The target was a PqqD family protein from Candidatus Helarchaeota archaeon.

Target sequence: MIIEDYALKPSHLGEKVGLNAAERTIFLKNEDGNVSEVLPLVYILWRKANGVNSLEDIIEYTIQRTQKKRDFVVKIVTDVFSNLKENKLIDI

Starting nanobody, numbered sequentially along the chain: QVQLQESGGGLVEAGGSLRLSCLGSGLFDRFSAVGWFRQAPGKEREFVASIDWVLDSTNYADSVKGRFTISRDNAKNTVYLQMSSLKPEDTAVYYCAGRDFFSKRVWGQGTQVTVSS

Structure prediction before any mutation:
């Protein structure tokens, strides 16, 4: 899936159900009970999807946080949200 | 699942150094991070170090901080673990593992590191 409308305001679904401190990963459980193990950037972006922040807002936040070029960040953010949608962890 | 290959292991005296390599076709395209892990005989596999090239961060287990350095060479599709001031307790099979954003792991076969006293 390719996300091209950055005015969308995604809302995360599911809940954090644990973490692996040694490996610095987070467990997110969707409403079907399926658990995904994610890296910290995914968890951060999932939390930012609050129904109020647009994708553009989240892209700008990620640029500031990572200091990466906009084109790179757009690809990361849109890929992450596409994967979250596939795993039923976001309403977008 | 064998698309990663570790190398550089061997026998070394305490205080010595080794550099491990983790080579993988498309390593930096398929993954967002690589970790090194080790497993000593009779023990569970433990985290050693990781590098995340999206957040530009590294992480080390307390037992190796200051002695081990993780780095990468994008042109060679390789992640390195430079091990210095080696101790007998560093003896283990060392594994690299690639991770995508959803932390799905692809493991290498492992390379033996033996540190003699």
């Amino acid at each position: 899936m390719i996300i091209e409308d950055y005015a969308l305001k995604p809302s995360h679904l599911g809940e954090k159900v644990g973490l692996n401190a040694a490996e610095r990963t987070i467990f997110l459980k969707n409403e079907d009970g399926n658990v995904s193990e994610v890296l910290p950037l995914v968890y951060i972006l999932w939390r930012k999807a609050n129904g109020v922040n647009s994708l553009e807002d989240i892209i700008e936040y990620t640029i500031q946080r990572t200091q990466k070029k906009r084109d790179f960040v757009v690809k990361i953010v849109t890929d992450v949200f596409s994967n979250l949608k596939e795993n039923k962890l976001i309403d977008i | 699942q064998v698309q990663l290959q570790e190398s550089g292991g061997g026998l070394v005296e305490a205080g010595g150094s080794l550099r491990l390599s983790c080579l993988g076709s498309g390593l930096f395209d398929r993954f967002s991070a690589v970790g090194w892990f080790r497993q000593a005989p009779g023990k569970e596999r433990e985290f050693v170090a990781s590098i995340d090239w999206v957040l530009d961060s590294t992480n080390y287990a307390d037992s190796v901080k200051g002695r081990f350095t993780i780095s990468r060479d994008n042109a060679k599709n390789t992640v390195y673990l430079q091990m210095s001031s080696l101790k007998p307790e560093d003896t283990a099979v060392y594994y690299c593992a690639g991770r995508d954003f959803f932390s799905k792991r692809v493991w290498g076969q492992g390379t033996q590191v033996t540190v003699s006293s």

Every structure and every effect on binding described here came from computation, not from experiment.

In the R99L/S103A/R105L variant, predicted recognition of the target was far poorer than in the starting design, which remained the baseline. In the binder's CDR3, Arg99 had formed a salt bridge with target Glu23, Arg105 had paired with both Glu23 and Glu37, and Ser103 had rested against Glu37. The variant could not be placed reliably on the target. Stripping two positive charges and a hydroxyl from beside these acidic residues was a plausible cause, although the three mutations were not separated.

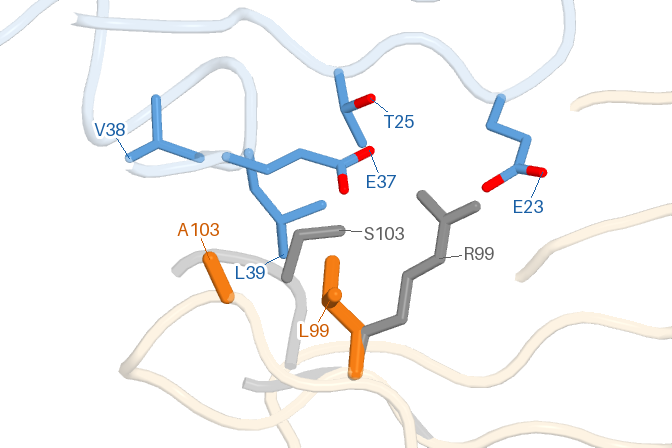
R99L and S103A laid onto the earlier pose near target Glu23, Glu37 and Leu39, with old side chains gray, new ones orange and target residues blue. Each close-up shows one of several predicted models, with close polar atoms joined by dashes; the text follows the consensus of the predictions, so the two can differ.

The S32A variant, modelled in complex with the target, was seemingly a stronger binder and became the baseline. This CDR1 position only grazed target Leu39, whether as serine or alanine. Elsewhere, binder Arg99 gained packing against target Thr25 and Glu37, so removing the hydroxyl may have helped indirectly, by letting CDR3 settle differently.

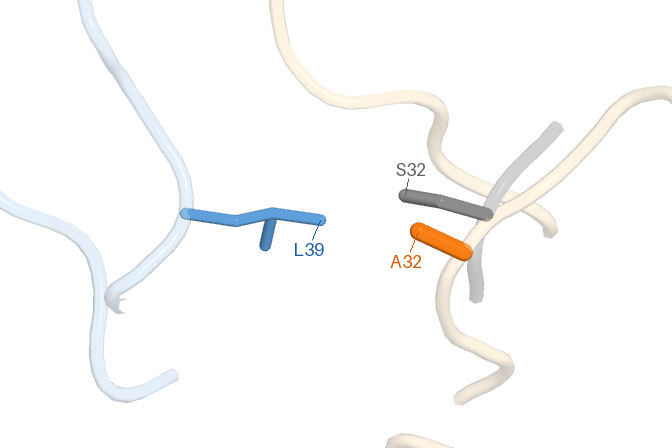
S32A beside target Leu39.

Set against this baseline, the D52S variant was predicted to bind more weakly. Binder Asp52, in CDR2, had brushed target Pro40, whereas serine made no lasting contact. Binder Leu55 also lost its packing on Pro40, and Arg99 its packing on target Thr25 and Glu37. The aspartate perhaps mattered more for loop shape than for direct contact.

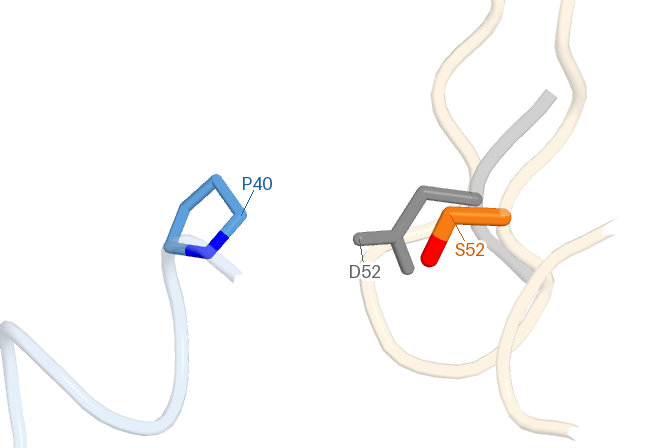
D52S beside target Pro40.

Predicted affinity for the D29G/R30S/R99K variant was compromised. Binder positions 29 and 30, in CDR1, had no persistent target contact before or after. Arg99 had packed on target Thr25, Glu37 and Leu39, holding Glu37 through both a salt bridge and a hydrogen bond to its backbone. Lysine retained only the Leu39 contact. It apparently did not reproduce arginine's network in this setting, though the CDR1 mutations could also have contributed.

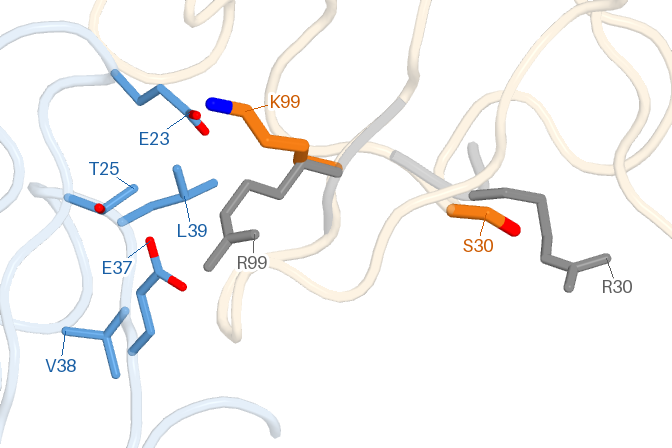
R99K and R30S, shown with target Glu23, Thr25, Glu37, Val38 and Leu39.

The computed effect of D56Q was to reduce target engagement relative to the baseline. Binder Asp56, in CDR2, had formed a salt bridge with target Lys68, while the neutral glutamine merely skimmed Lys68 and Thr66. A backbone hydrogen bond between binder Trp53 and Lys68 also disappeared, as did Arg99's packing on target Thr25 and Glu37. Polarity without charge seemed insufficient here.

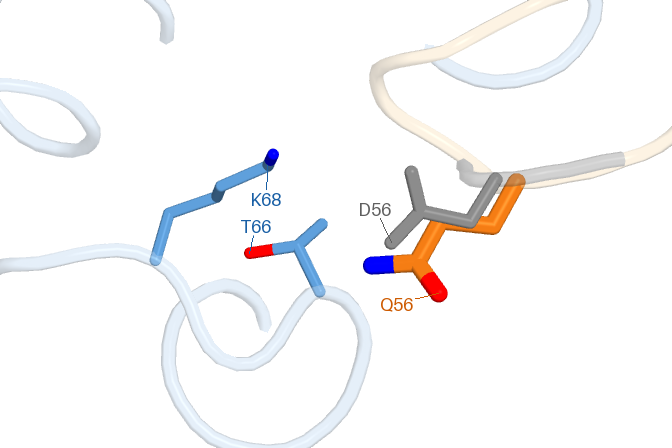
D56Q beside target Thr66 and Lys68.

According to the model, binding after L55E/D56W/F102Q moved sharply downward, and no dependable pose emerged. Binder Leu55 had packed on target Pro40 and Leu41, and Asp56 had paired with Lys68. Phe102, in CDR3, had covered target Val38, Val42, Val80, Asn83 and Leu84. The variant thus offered polar side chains to two largely nonpolar patches while giving up a salt bridge, and any of these changes might have hurt.

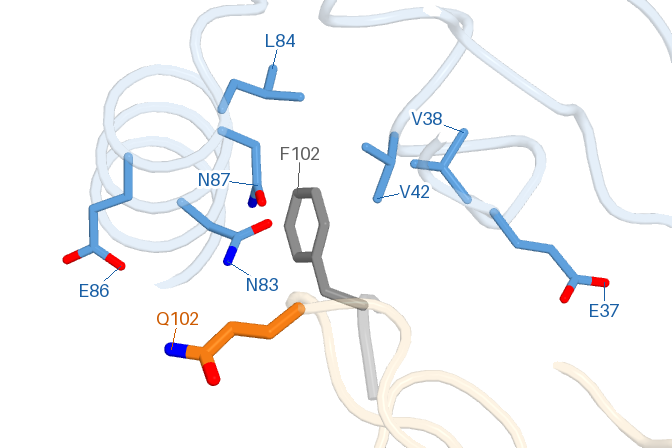
F102Q among target residues including Val38, Val42, Asn83 and Leu84.

In the D56L variant, predicted recognition was far poorer than in the baseline. Leucine barely reached target Lys68 and could not replace the salt bridge, and binder Arg99 lost its packing on target Thr25, Glu37 and Leu39. As with glutamine, removing the charge in CDR2 came with a looser fit in CDR3.

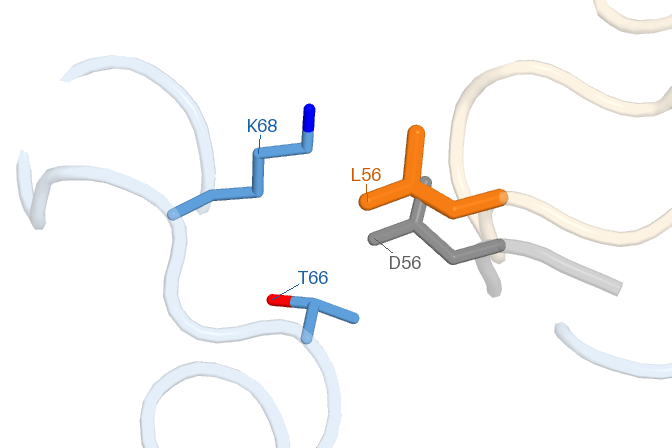
D56L beside target Thr66 and Lys68.

Modelled with the target, the D56W variant appeared to be a weaker binder than the baseline. Tryptophan did pack against target Lys68, which may explain why it cost less than leucine, but the salt bridge was again missing. An amide, an aliphatic chain and an aromatic ring had all fallen short of aspartate, suggesting that negative charge was what this position needed.

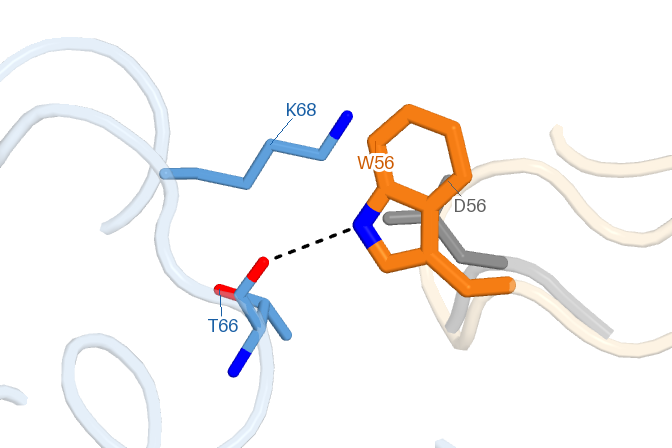
D56W beside target Thr66 and Lys68.

Compared with the baseline, the D29G/W53L variant was predicted to bind more tightly, and both mutations were carried forward. Binder position 29 stayed clear of the target. In CDR2, the backbone hydrogen bond between Trp53 and target Lys68 gave way to a marginal contact from leucine. Binder Ala33 now packed on target Leu39 and binder Val54 on Leu41, while Leu55 lost target Pro40 and Arg99 lost its packing on Thr25 and Glu37. A reseating of the loops may have been responsible, but neither mutation was tested alone.

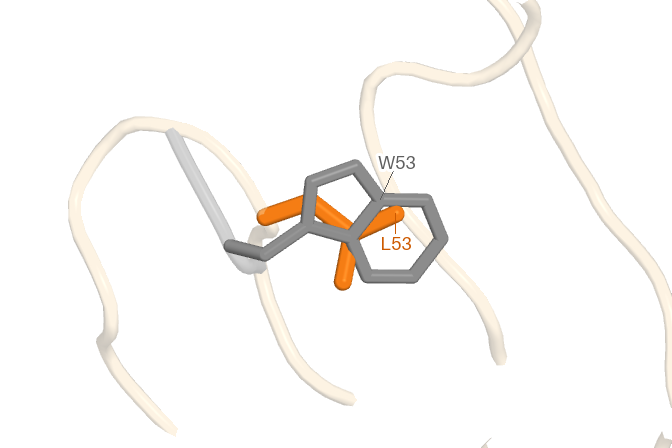
W53L, with no target residue near enough to be drawn.

For the R30S/L55G variant, predicted affinity was severely compromised. Binder position 30 made no steady contact in either form. Leu55 had lain against target Leu41 and Arg65, and glycine kept neither contact. Binder Ala33 and the framework residues Phe37 and Phe47 also lost their packing on target Leu39, Glu23 and Ala22, respectively. New contacts from binder Val54 to target Thr66 and from Arg99 to the Glu23 backbone did not compensate. Loss of the leucine's nonpolar surface was the likelier cause.

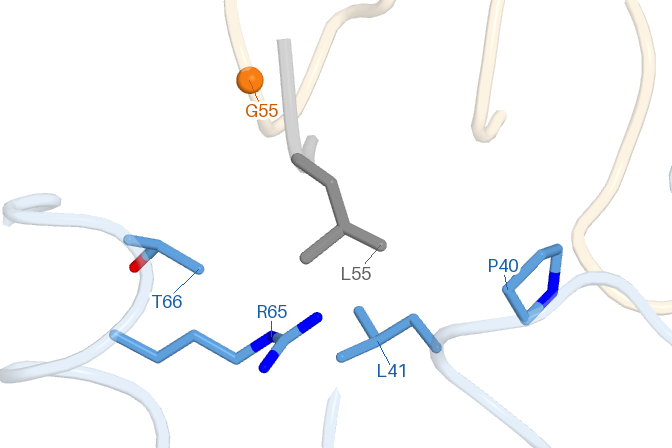
L55G near target Pro40, Leu41, Arg65 and Thr66.

The modelled effect of D52Y/R99N/F102Y on target engagement was a large reduction, with no trustworthy pose. Binder Asp52 had lain at the edge of target Pro40, Arg99 had bridged to Glu23 and Glu37 while packing on Leu39, and Phe102 had occupied the patch around target Val38 and Leu84. Added bulk at 52, lost charge at 99 and a hydroxyl in a mostly nonpolar site at 102 were all possible liabilities.

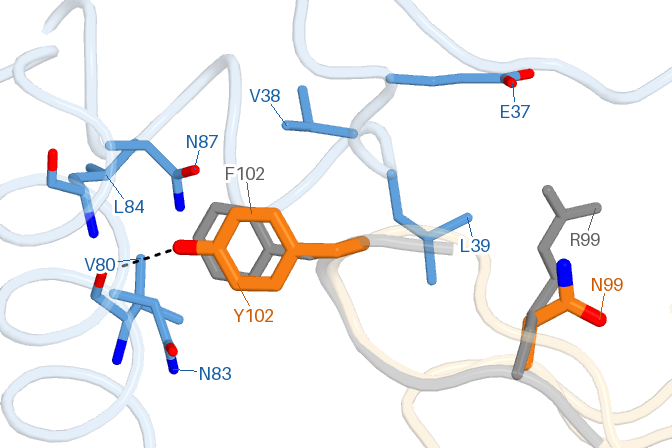
F102Y and R99N, with target residues including Glu37, Leu39, Asn83 and Leu84.

In the model, binding after A33P/D100N/R105Q fell steeply from the baseline, and the complex could not be positioned with confidence. Binder Ala33 had packed on target Leu39, Asp100 had just reached the same residue, and Arg105 had paired with target Glu23. Proline restricts the backbone and might have distorted CDR1, but its effect could not be distinguished from the two charge changes in CDR3.

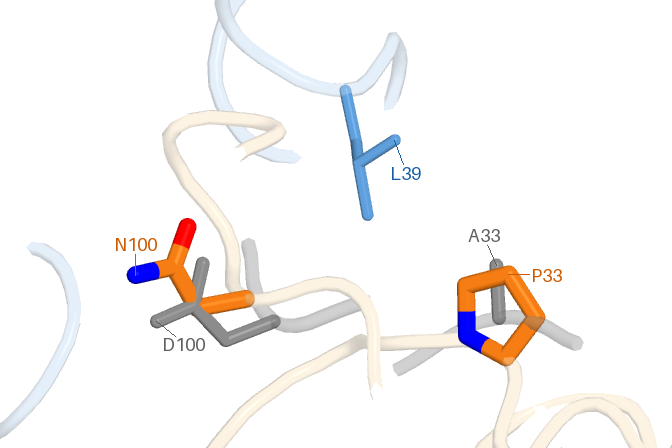
A33P and D100N beside target Leu39.

In the R30S/R99K/R105G variant, predicted recognition improved, making it the new baseline. Binder position 30 remained out of contact. Lys99 kept the salt bridge to target Glu23 but not arginine's contacts with Glu37 and Leu39, and Gly105 gave up the other bridge to Glu23. These losses did not explain the gain. R30S and R99K had earlier belonged to a less favorable variant, so their effect may have depended on context, such as glycine at 105 or leucine at 53. One positive charge facing Glu23 appeared sufficient.

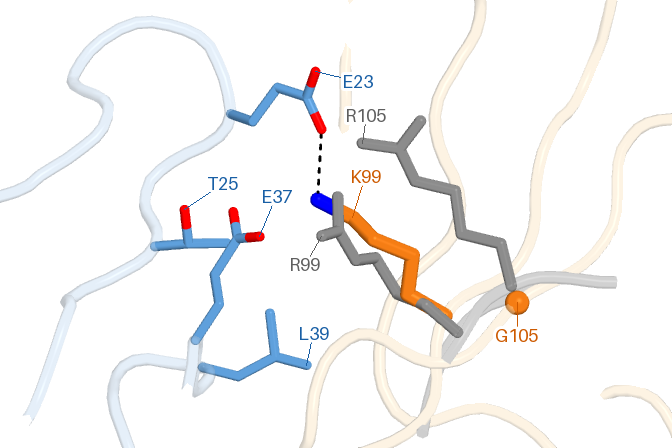
R99K and R105G near target Glu23, Thr25, Glu37 and Leu39.

The L53I/D100Y variant, modelled on the target, seemed a much weaker binder. Position 53 of the binder still only grazed target Lys68, and position 100 only grazed Leu39. Elsewhere, binder Leu55 lost its packing on target Leu41, and Asn59 and Ser103 lost hydrogen bonds to the backbones of target Ala22 and Glu37. Binder Phe47 gained contact with target Arg24, and Lys99 with Leu39. The branched isoleucine or the bulky tyrosine may have shifted the loops that carried the lost contacts.

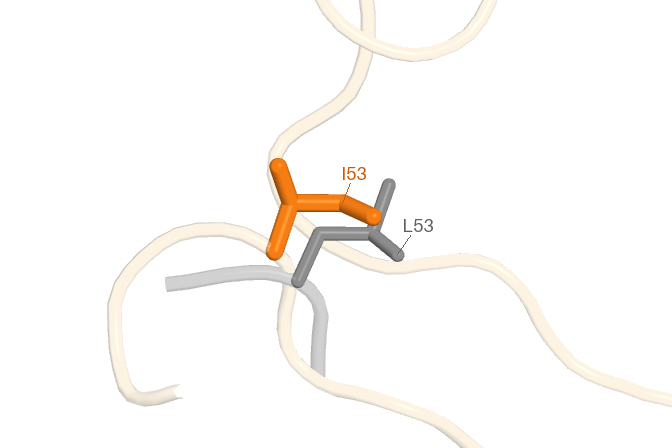
L53I, with no target residue within drawing range.

Relative to the baseline, the L55S/S57T variant was predicted to bind far more weakly. In CDR2, Leu55 had packed on target Leu41 and Ser57 had lightly touched target Arg24, but neither replacement held a contact. Binder Val54 exchanged target Ile76 for Thr66, and the framework phenylalanines again came away from target Glu23 and Ala22. The resemblance to the variant containing L55G suggested that Leu55 helped seat the whole nanobody, although both variants carried a second mutation.

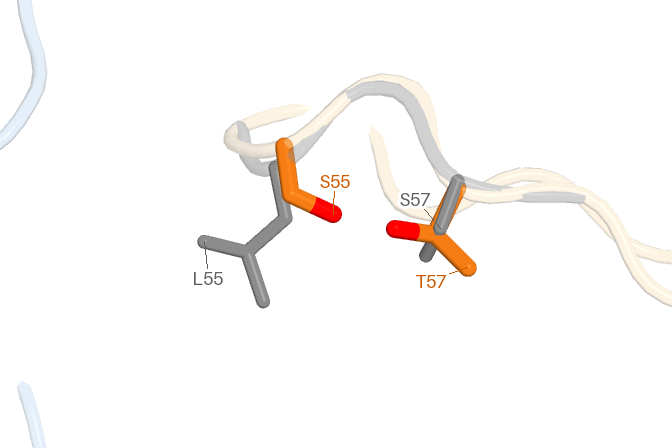
L55S and S57T, with the old binder laid onto the new pose and no target residue close enough to show.

Predicted affinity for the F101Y variant was heavily compromised. Binder Phe101, in CDR3, had made a backbone-to-backbone hydrogen bond with target Leu39 and packed among Leu39, Leu41, Val42, Ile76 and Val80. Tyrosine kept the hydrogen bond and all the packing except that on Leu39. Binder Ser103 lost its bond to the target Glu37 backbone, while Phe47 gained contact with Glu23. Since the only chemical change was a hydroxyl, the cost of burying a polar group in this nonpolar pocket was a likely explanation.

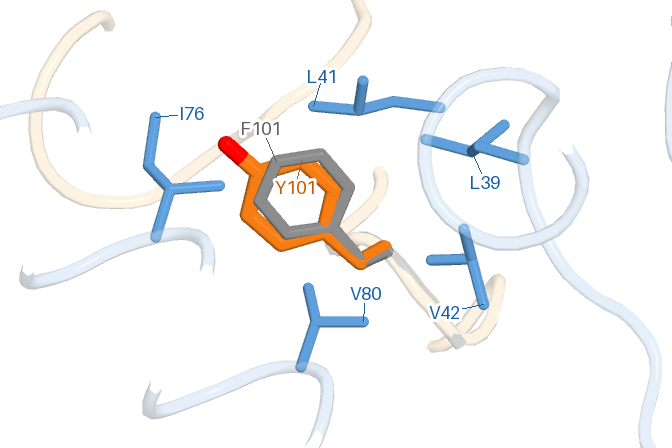
F101Y among target Leu39, Leu41, Val42, Ile76 and Val80.

The computed effect of L55S/K99Y was a large drop in target engagement, leaving no credible pose. The variant gave up both binder Leu55's packing on target Leu41 and Lys99's salt bridge to Glu23. Blame could not be divided, but every variant that shrank Leu55 or removed the charge at 99 had fared badly.

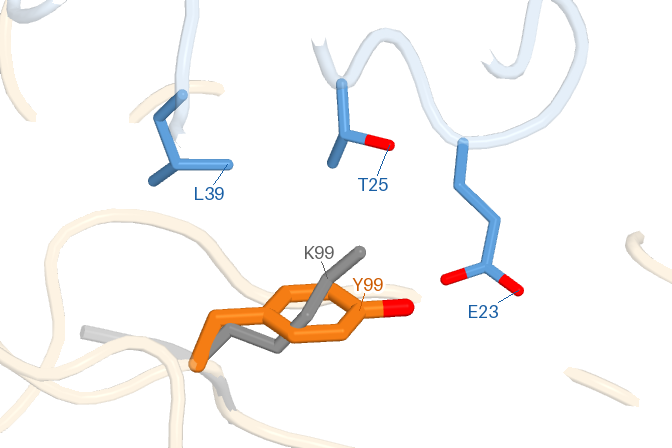
K99Y laid onto the earlier pose near target Glu23, Thr25 and Leu39.

The best design overall carried D29G, R30S, S32A, W53L, R99K and R105G. It was predicted to bind far better than the starting nanobody, with a confidently modelled interface.

Final sequence: QVQLQESGGGLVEAGGSLRLSCLGSGLFGSFAAVGWFRQAPGKEREFVASIDLVLDSTNYADSVKGRFTISRDNAKNTVYLQMSSLKPEDTAVYYCAGKDFFSKGVWGQGTQVTVSS

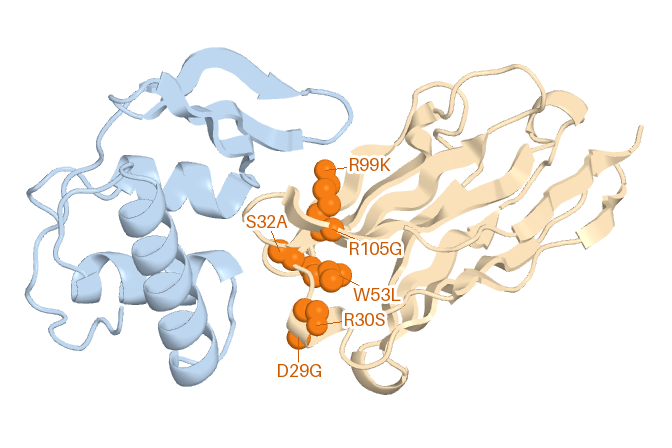
The final complex, with the target pale blue, the binder pale orange and side chains that differ from the start as orange spheres.

The predictions favored a nonpolar core flanked by complementary charges. In that core, binder Phe101 sat among target Leu39, Leu41, Val42, Ile76 and Val80, and Phe102 covered Val38, Val42, Val80, Asn83 and Leu84, while binder Val54 and Leu55 packed on Leu41. On the flanks, the favored arrangement was aspartate at binder position 56 facing target Lys68, and a basic residue at 99 facing Glu23. Binder Ser103, Thr58 and Asn59 added hydrogen bonds to target Glu37, Arg24 and Ala22, supported by framework Phe37 and Phe47.

Single mutations argued against a hydroxyl on the binder's ring at 101, a neutral residue at 56 and serine at 52. Combined mutations argued, less directly, against small or polar residues at 55, polar groups at 102 and loss of charge at 99. The predicted gains came from variants that trimmed side chains around the core while leaving its residues in place.